# Side-chain replacements in an antibody Fv against pea ribosomal protein eL14

The target was large ribosomal subunit protein eL14 from Pisum sativum: MPFKRFVEIGRVALINYGKDYGRLVVIVDVIDQTRALVDAPDMERSPINFKRLSLTDLKIDIKRVPKKKDLIKALEAADVKNKWAKSSWGRKLIVKKTRAALNDFDRFKIMLAKIKRAAGVRQELAKLKKTAA

The starting Fv, with VH and VL each numbered sequentially, was: VH: QVQLVQSGAEVKKPGASVKVSCKGSGYKFAYYMMHWVRQAPGQRLEWIGEIFPYSGRTRYNQKFKGRVTLTVDISASTAYMELSSLRSEDTAVYYCARERWNPGLFDIWGQGTLVTVSS VL: DVVMTQSPLSLPVTPGEPASISCRSSQSLTVFGGYVLLNWYLQKPGQSPQLLIYGASRRASGVPDRFSGSGSGTDFTLKISRVEAEDVGVYYCMQGVELPYTFGQGTKVEIK

Structure prediction before any mutation:
């Protein structure tokens, strides 16, 4: 349950660097430890380093290295473009930028709250790992 | 060269219908969403609706729902916008625009089609 | 609907001087990954709109580097470092976060 985003066939990702910054793509294959093969309706299928990808919560049901028409059909059926546009995850990033504008004392208070929350998350994750084995 | 070429200007009476065409060339027509946007004299641009040529799926601005119909002919690489029950307020330049995969990224626009509604 | 508000609505400039156009949205335009669904279009006299800036800050292909975009959340700015005669026209901001897509009122830039 706590693991929503990982590299897999059909994962929707955002290119986060360079001339293609902001392009929404789908992982259609894993080339090696550092690279994925990505594709979208308005591009040629190409390799990209995983560092250039930000993984989304969105996943579509496709085979490895699908035909372009099957990829386009799956993307439309899942309504990926509109779901991404309305993503609450992007609104959480705005909250992070607001914190960066806080004074040093407020940053300290927020840091302490995060430490307490992260400890609780680690406890739950350890519990889930034990039961999943 | 990628381009969108629209049909010519139209003069209509109130209550009539108009059908504007938009022919795309130089790209894979079926794979890009096509949008329609209008601009009344002295007014801001106003989004009308979209159609995905591959599937024919449409979404419309609620303001125009019931009066606008978007269609495509993939073999002719042409999109159509039909607006019915015309009113004088519908006098505007109507544009088609190609959207890249990013929402609202209209990288190529047609030249515009003036539709005049007058008695 | 997301309301887009531009200022100023009219901007006479002397050639070679800078210009600055403001756009405000009624809700945040930032989505996953920090991407901003805010685009700028220029409509030159007698022409259809053309894409100028996407993602709030990225220049479209062929757009001179005197054009720059900035902003996040709900407040955005388009700047022209030195206005040239070919830059006259109406500038529109547009949001892509929800349908119907909505445009600002437009800012008419003209040479005085």
């Amino acid at each position: 349950m706590p693991f929503k985003r990982f590299v897999e066939i059909g994962r929707v990702a955002l290119i986060n660097y360079g001339k293609d910054y902001g392009r929404l793509v789908v992982i259609v294959d894993v080339i090696d430890q550092t690279r994925a093969l990505v594709d979208a309706p308005d591009m040629e299928r190409s390799p990209i380093n995983f560092k250039r990808l930000s993984l989304t919560d969105l996943k579509i049901d496709i085979k490895r290295v699908p035909k372009k028409k099957d990829l386009i059909k799956a993307l439309e059926a899942a309504d990926v473009k509109n779901k991404w546009a309305k993503s609450s995850w992007g609104r959480k990033l705005i909250v992070k930028k607001t914190r960066a504008a806080l004074n040093d004392f407020d940053r300290f208070k927020i840091m302490l709250a995060k430490i307490k929350r992260a400890a609780g998350v680690r406890q739950e994750l350890a519990k889930l790992k034990k039961t999943a084995a | 060269q990628v381009q969108l070429v629209q049909s010519g200007a139209e003069v209509k009476k109130p209550g009539a219908s108009v059908k504007v065409s938009c022919k795309g060339s130089g790209y894979k027509f079926a794979y890009y969403m096509m949008h329609w946007v209008r601009q009344a004299p002295g007014q801001r641009l106003e989004w009308i609706g979209e159609i995905f040529p591959y599937s024919g799926r449409t979404r419309y601005n609620q303001k125009f729902k019931g009066r606008v119909t978007l269609t495509v002919d993939i073999s002719a690489s042409t999109a159509y916008m039909e607006l019915s029950s015309l009113r004088s307020e519908d006098t505007a330049v109507y544009y088609c625009a190609r959207e890249r995969w990013n929402p609202g990224l209209f990288d190529i626009w047609g030249q515009g089609t003036l539709v005049t509604v007058s008695s | 609907d997301v309301v887009m508000t531009q200022s100023p609505l009219s901007l006479p400039v002397t050639p070679g001087e800078p210009a600055s156009i403001s756009c405000r949205s009624s809700q945040s335009l930032t989505v996953f990954g920090g991407y901003v669904l805010l685009n700028w279009y220029l409509q030159k006299p007698g022409q259809s709109p053309q894409l100028l800036i996407y993602g709030a800050s990225r220049r479209a292909s062929g757009v001179p580097d005197r054009f720059s975009g900035s902003g996040s959340g709900t407040d955005f700015t388009l700047k022209i470092s030195r206005v040239e005669a070919e830059d006259v026209g109406v500038y529109y901001c547009m949001q892509g976060v929800e349908l119907p897509y909505t445009f600002g009122q437009g800012t008419k830039v003209e040479i005085k």

All structures and binding effects described here were predicted by computation, and none was measured in an experiment.

1. VH R100Y in CDR-H3, together with VL V97Y in CDR-L3, yielded a mutant predicted to grip the target far less firmly than the starting design, which remained the baseline. VH R100 had made a salt bridge and a backbone hydrogen bond with target D42, despite lying near the like charge of target R23. Tyrosine hydrogen-bonded to R23 but gave up D42. VL position 97 only grazed the target with either side chain. Losing the charge pair was a plausible cause, although neither replacement was tested alone.

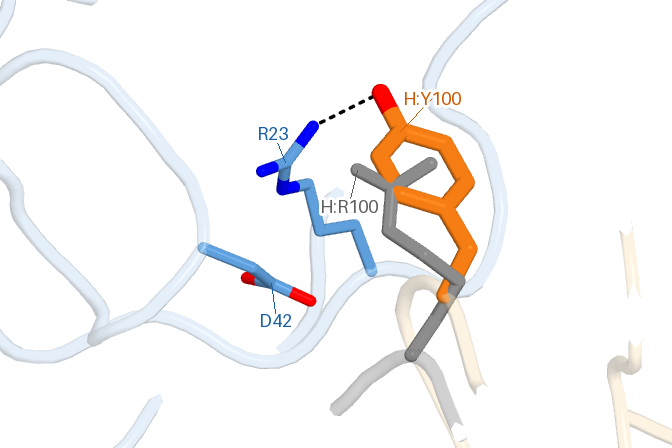
VH R100Y with target R23 and D42, showing the old side chain in gray, the new one in orange and target residues in blue. These views use one predicted model apiece and draw its polar contacts as dashes; some don't hold up in repeat predictions, and the text doesn't count them.

2. Introducing VL F32Q in CDR-L1 raised predicted binding. Phenylalanine had rested against target R5, S54, L55, T56 and W89, a patch rich in polar groups. Glutamine stayed against R5 and T56 and hydrogen-bonded to both the side chain and backbone of target D57, while its own backbone bonded to target W84 and S87. An amide probably suited these surroundings better than a nonpolar ring. This mutant became the baseline.

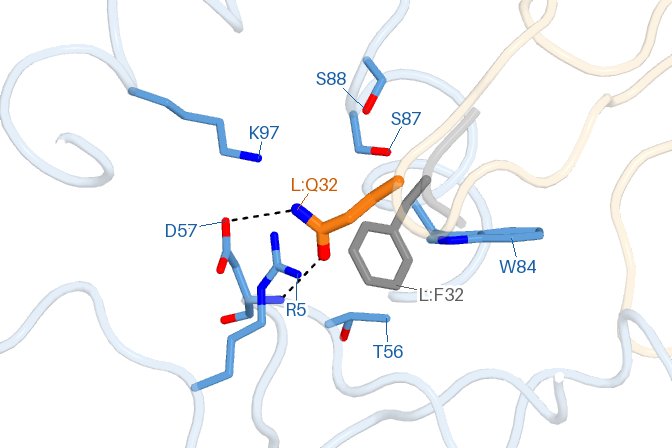
VL F32Q with target R5, T56, D57, W84 and S87.

3. The modelled interaction between the target and the VH N102T mutant suffered. This CDR-H3 asparagine had hydrogen-bonded to the backbone of target G22, whereas threonine merely brushed target G22 and K81. Elsewhere, VL Q32 lost its bond to the target D57 side chain. The shorter reach of threonine may have fitted the site less well, and the baseline was kept.

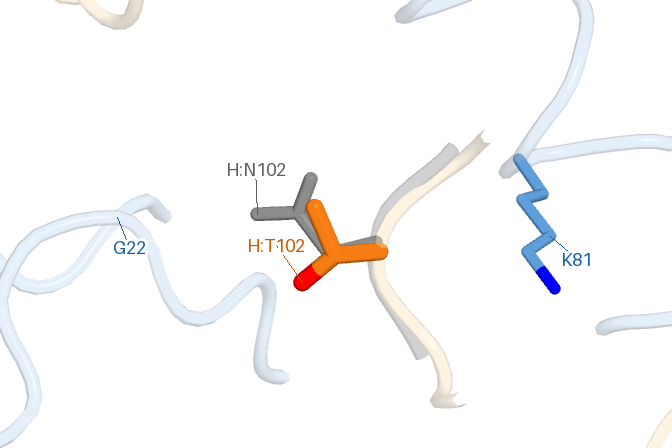
VH N102T with target G22 and K81.

4. Predicted engagement of the target by the VH W101F mutant intensified. At this CDR-H3 position, tryptophan had lain against target L24, P41, D42, L75 and K81. Phenylalanine exchanged the packing against D42 for contact with target V80, and its backbone still hydrogen-bonded to D42. The smaller ring may have settled more easily into this largely hydrophobic pocket. The replacement joined VL F32Q in the baseline.

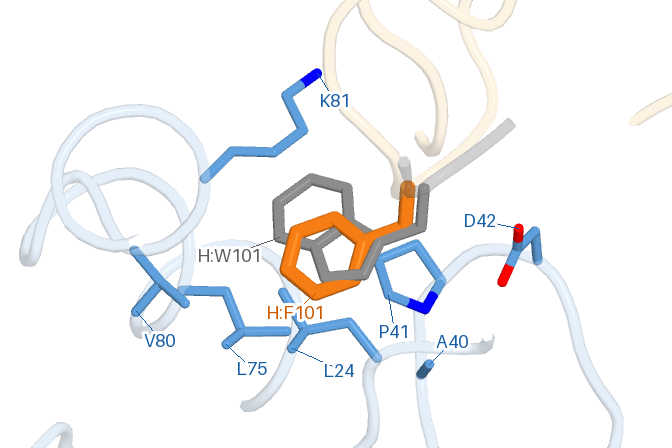
VH W101F among target L24, P41, D42, L75, V80 and K81.

5. VH N102T, tried on the updated baseline, yielded a binder expected to hold the target less firmly. This time threonine preserved the hydrogen bond to the target G22 backbone, so loss of that bond could not explain both threonine results. VH R57 lost its salt bridge to target E76, but the contacts at the replaced residue offered no clear reason. Asparagine stayed.

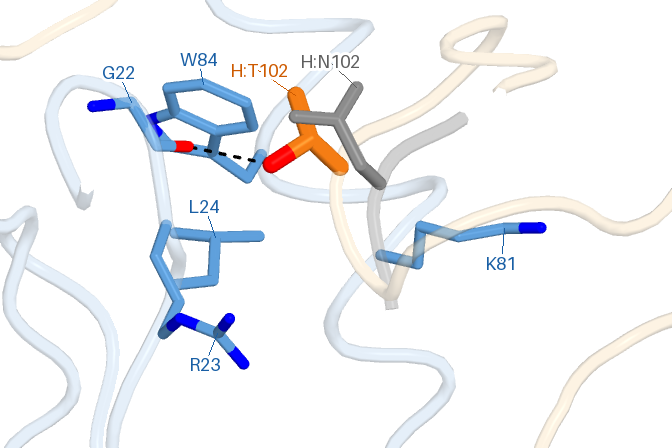
VH N102T with target G22, R23, L24, K81 and W84.

6. Introducing VL G33N in CDR-L1 left computed binding about the same. Glycine had scarcely reached target L14. Asparagine packed against target L14 and S54 and hydrogen-bonded to S54, W84 and the L55 backbone. New hydrogen bonds need not bring a net gain, since polar groups must shed water to form them, and that cost may have applied here. The baseline did not change.

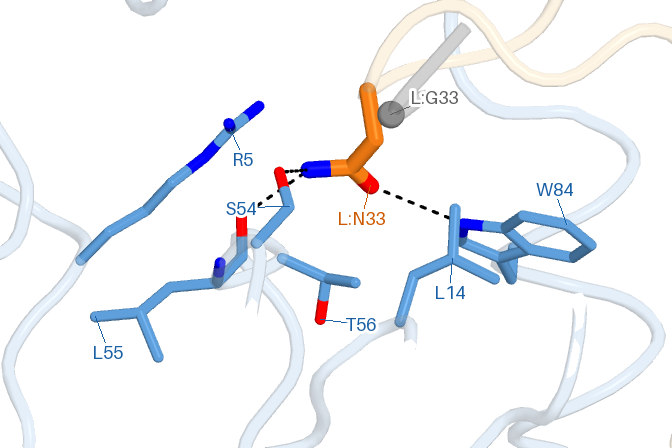
VL G33N with target L14, S54, L55 and W84.

7. The predicted interaction between the target and the VL Y35F mutant was essentially unaffected. Either ring at this CDR-L1 position lay against target Y21, G22 and W84, suggesting that the tyrosine hydroxyl contributed little. The replacement was not carried forward.

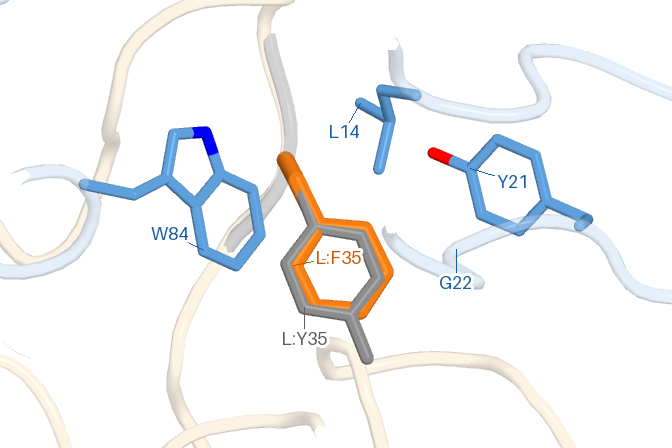
VL Y35F with target L14, Y21, G22 and W84, the previous binder superimposed on the new pose.

8. With VH Y54F in CDR-H2 and VL G33N combined, modelled engagement of the target intensified. VH F54 touched target K69, I72 and K73 just as tyrosine had, and the isoleucine and the hydrocarbon stems of the lysines plausibly suited a plain ring. VL N33 again reached beyond glycine to bond with target S54 and the L55 backbone, while neighbouring VL Q32 gained a hydrogen bond to target R5. Because VL G33N alone had been neutral, the gain probably came from VH Y54F or from the combination. Both replacements entered the baseline.

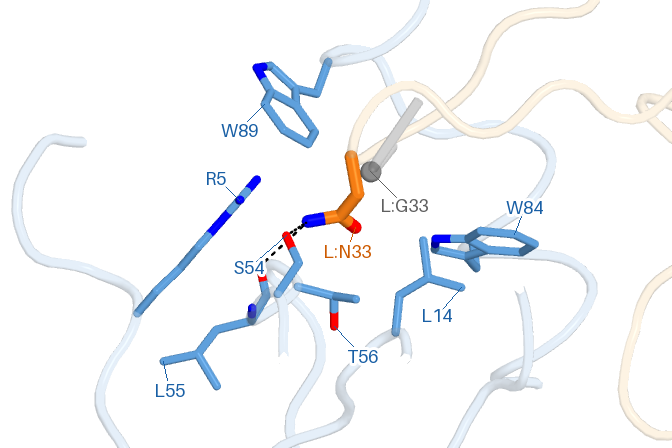
VL G33N with target R5, L14, S54, L55 and W84.

9. VL R58L in CDR-L2 yielded a binder predicted to grip the target about as firmly as the baseline did. Leucine leaned on target Y21 as arginine had, so a positive charge seemed unnecessary there. The baseline retained arginine.

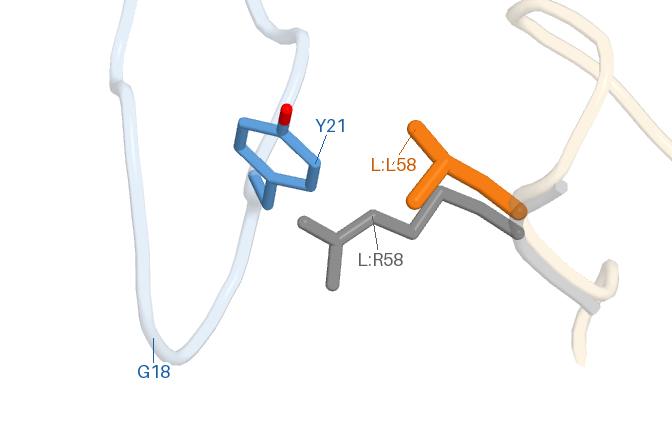
VL R58L with target G18 and Y21.

10. Introducing VH P103Q in CDR-H3 lowered predicted binding. Proline had nestled against target K81, W84 and A85. Glutamine kept only W84 of these and added a hydrogen bond to the target G22 backbone, while VH R100 lost its salt bridge and other contacts with target D42. Proline restricts the backbone, so it may have held the loop in a shape that served its neighbours. The mutant was set aside.

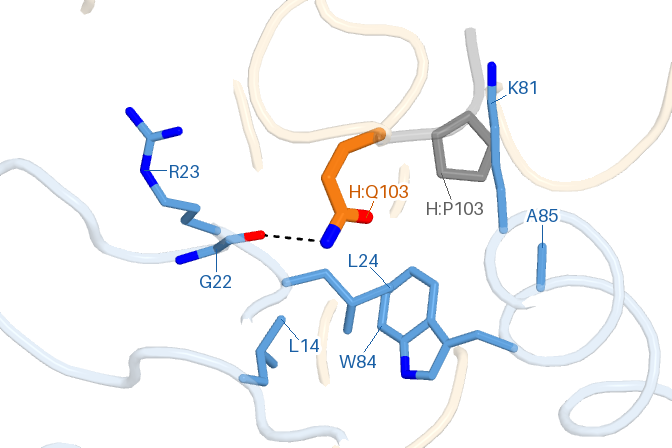
VH P103Q with target G22, K81, W84 and A85.

11. The computed interaction between the target and the VH F101W mutant, a reversion, was largely unaffected. Tryptophan shared phenylalanine's contacts with target L24, P41 and L75, but packed against D42 and K81 in place of V80. The advantage of phenylalanine in mutant 4 thus appeared to depend on the rest of the design, and the pocket could house either ring. Phenylalanine remained in the baseline.

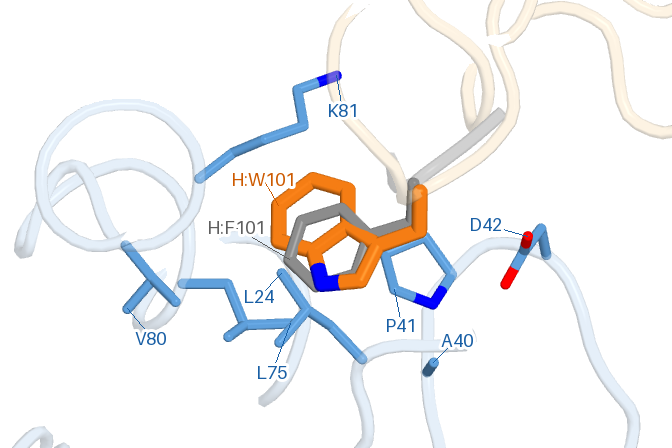
VH F101W among target L24, P41, D42, L75, V80 and K81.

12. Predicted engagement of the target by the VL N33A mutant persisted almost unchanged. Alanine still touched target L14 and S54 but lacked asparagine's hydrogen bonds to S54 and the L55 backbone. As in mutant 6, those bonds seemed to be worth little overall. The baseline kept asparagine.

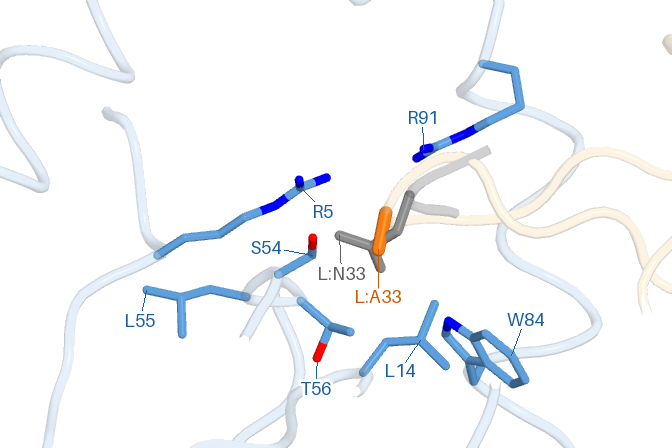
VL N33A with target L14, S54 and L55.

13. VH R57I in CDR-H2 yielded a binder predicted to hold the target far less firmly than the baseline did. Arginine had formed salt bridges with target E76 and D79 and a hydrogen bond to the E76 backbone. The mutant could not be placed reliably on the target, so its contacts were unknown. Removing a long, positive side chain from an acidic patch was a likely cause, and the replacement was dropped.

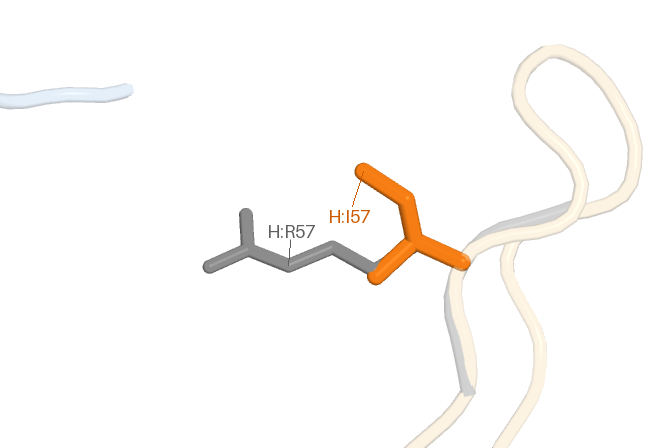
VH R57I, with the previous binder superimposed on the new pose and no target residue drawn.

14. Introducing VH N102F lowered modelled binding. The ring lay against target G22 without asparagine's hydrogen bond, and VL N33 lost its contacts with target S54. Taken with the threonine results, this suggested that the site favored asparagine's shape as well as its polarity. The baseline stood.

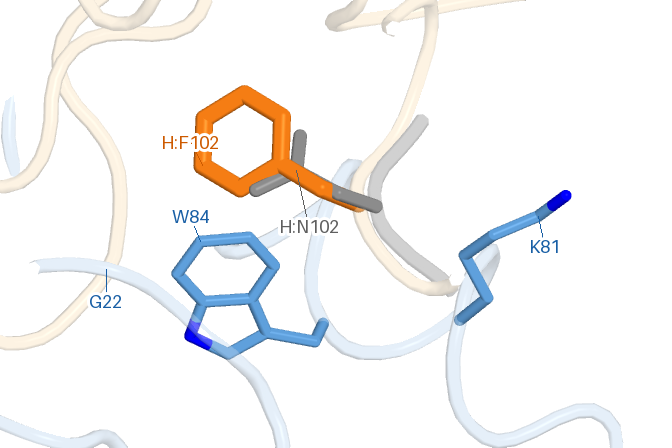
VH N102F with target G22, K81 and W84.

The best design overall was mutant 8, which carried VH Y54F, VH W101F, VL F32Q and VL G33N and was predicted to bind far better than the starting Fv. Its sequence was: VH: QVQLVQSGAEVKKPGASVKVSCKGSGYKFAYYMMHWVRQAPGQRLEWIGEIFPFSGRTRYNQKFKGRVTLTVDISASTAYMELSSLRSEDTAVYYCARERFNPGLFDIWGQGTLVTVSS VL: DVVMTQSPLSLPVTPGEPASISCRSSQSLTVQNGYVLLNWYLQKPGQSPQLLIYGASRRASGVPDRFSGSGSGTDFTLKISRVEAEDVGVYYCMQGVELPYTFGQGTKVEIK

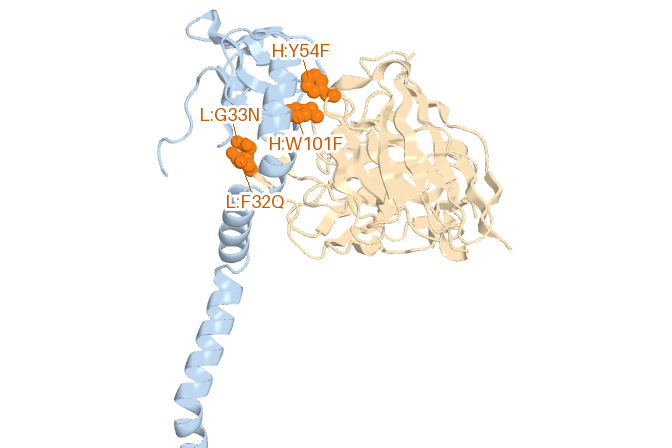
The whole final complex, with the target in pale blue, the binder in pale orange and side chains that differ from the start as orange spheres.

Against this target, the predictions favored arginines facing the acidic residues: VH R57 at target E76 and D79 and, less certainly, VH R100 at target D42. In the rest of CDR-H3, they favored an aromatic ring at VH 101 for the pocket lined by target L24, P41 and L75, asparagine at VH 102 beside target G22, and proline at VH 103 against target W84. They preferred glutamine to phenylalanine at VL 32, near target D57, and possibly phenylalanine to tyrosine at VH 54. VL 33, 35 and 58 tolerated the alternatives tried. The changes to avoid were removing those VH arginines, putting threonine or a bulky ring at VH 102, and trading the CDR-H3 proline for an extra hydrogen bond.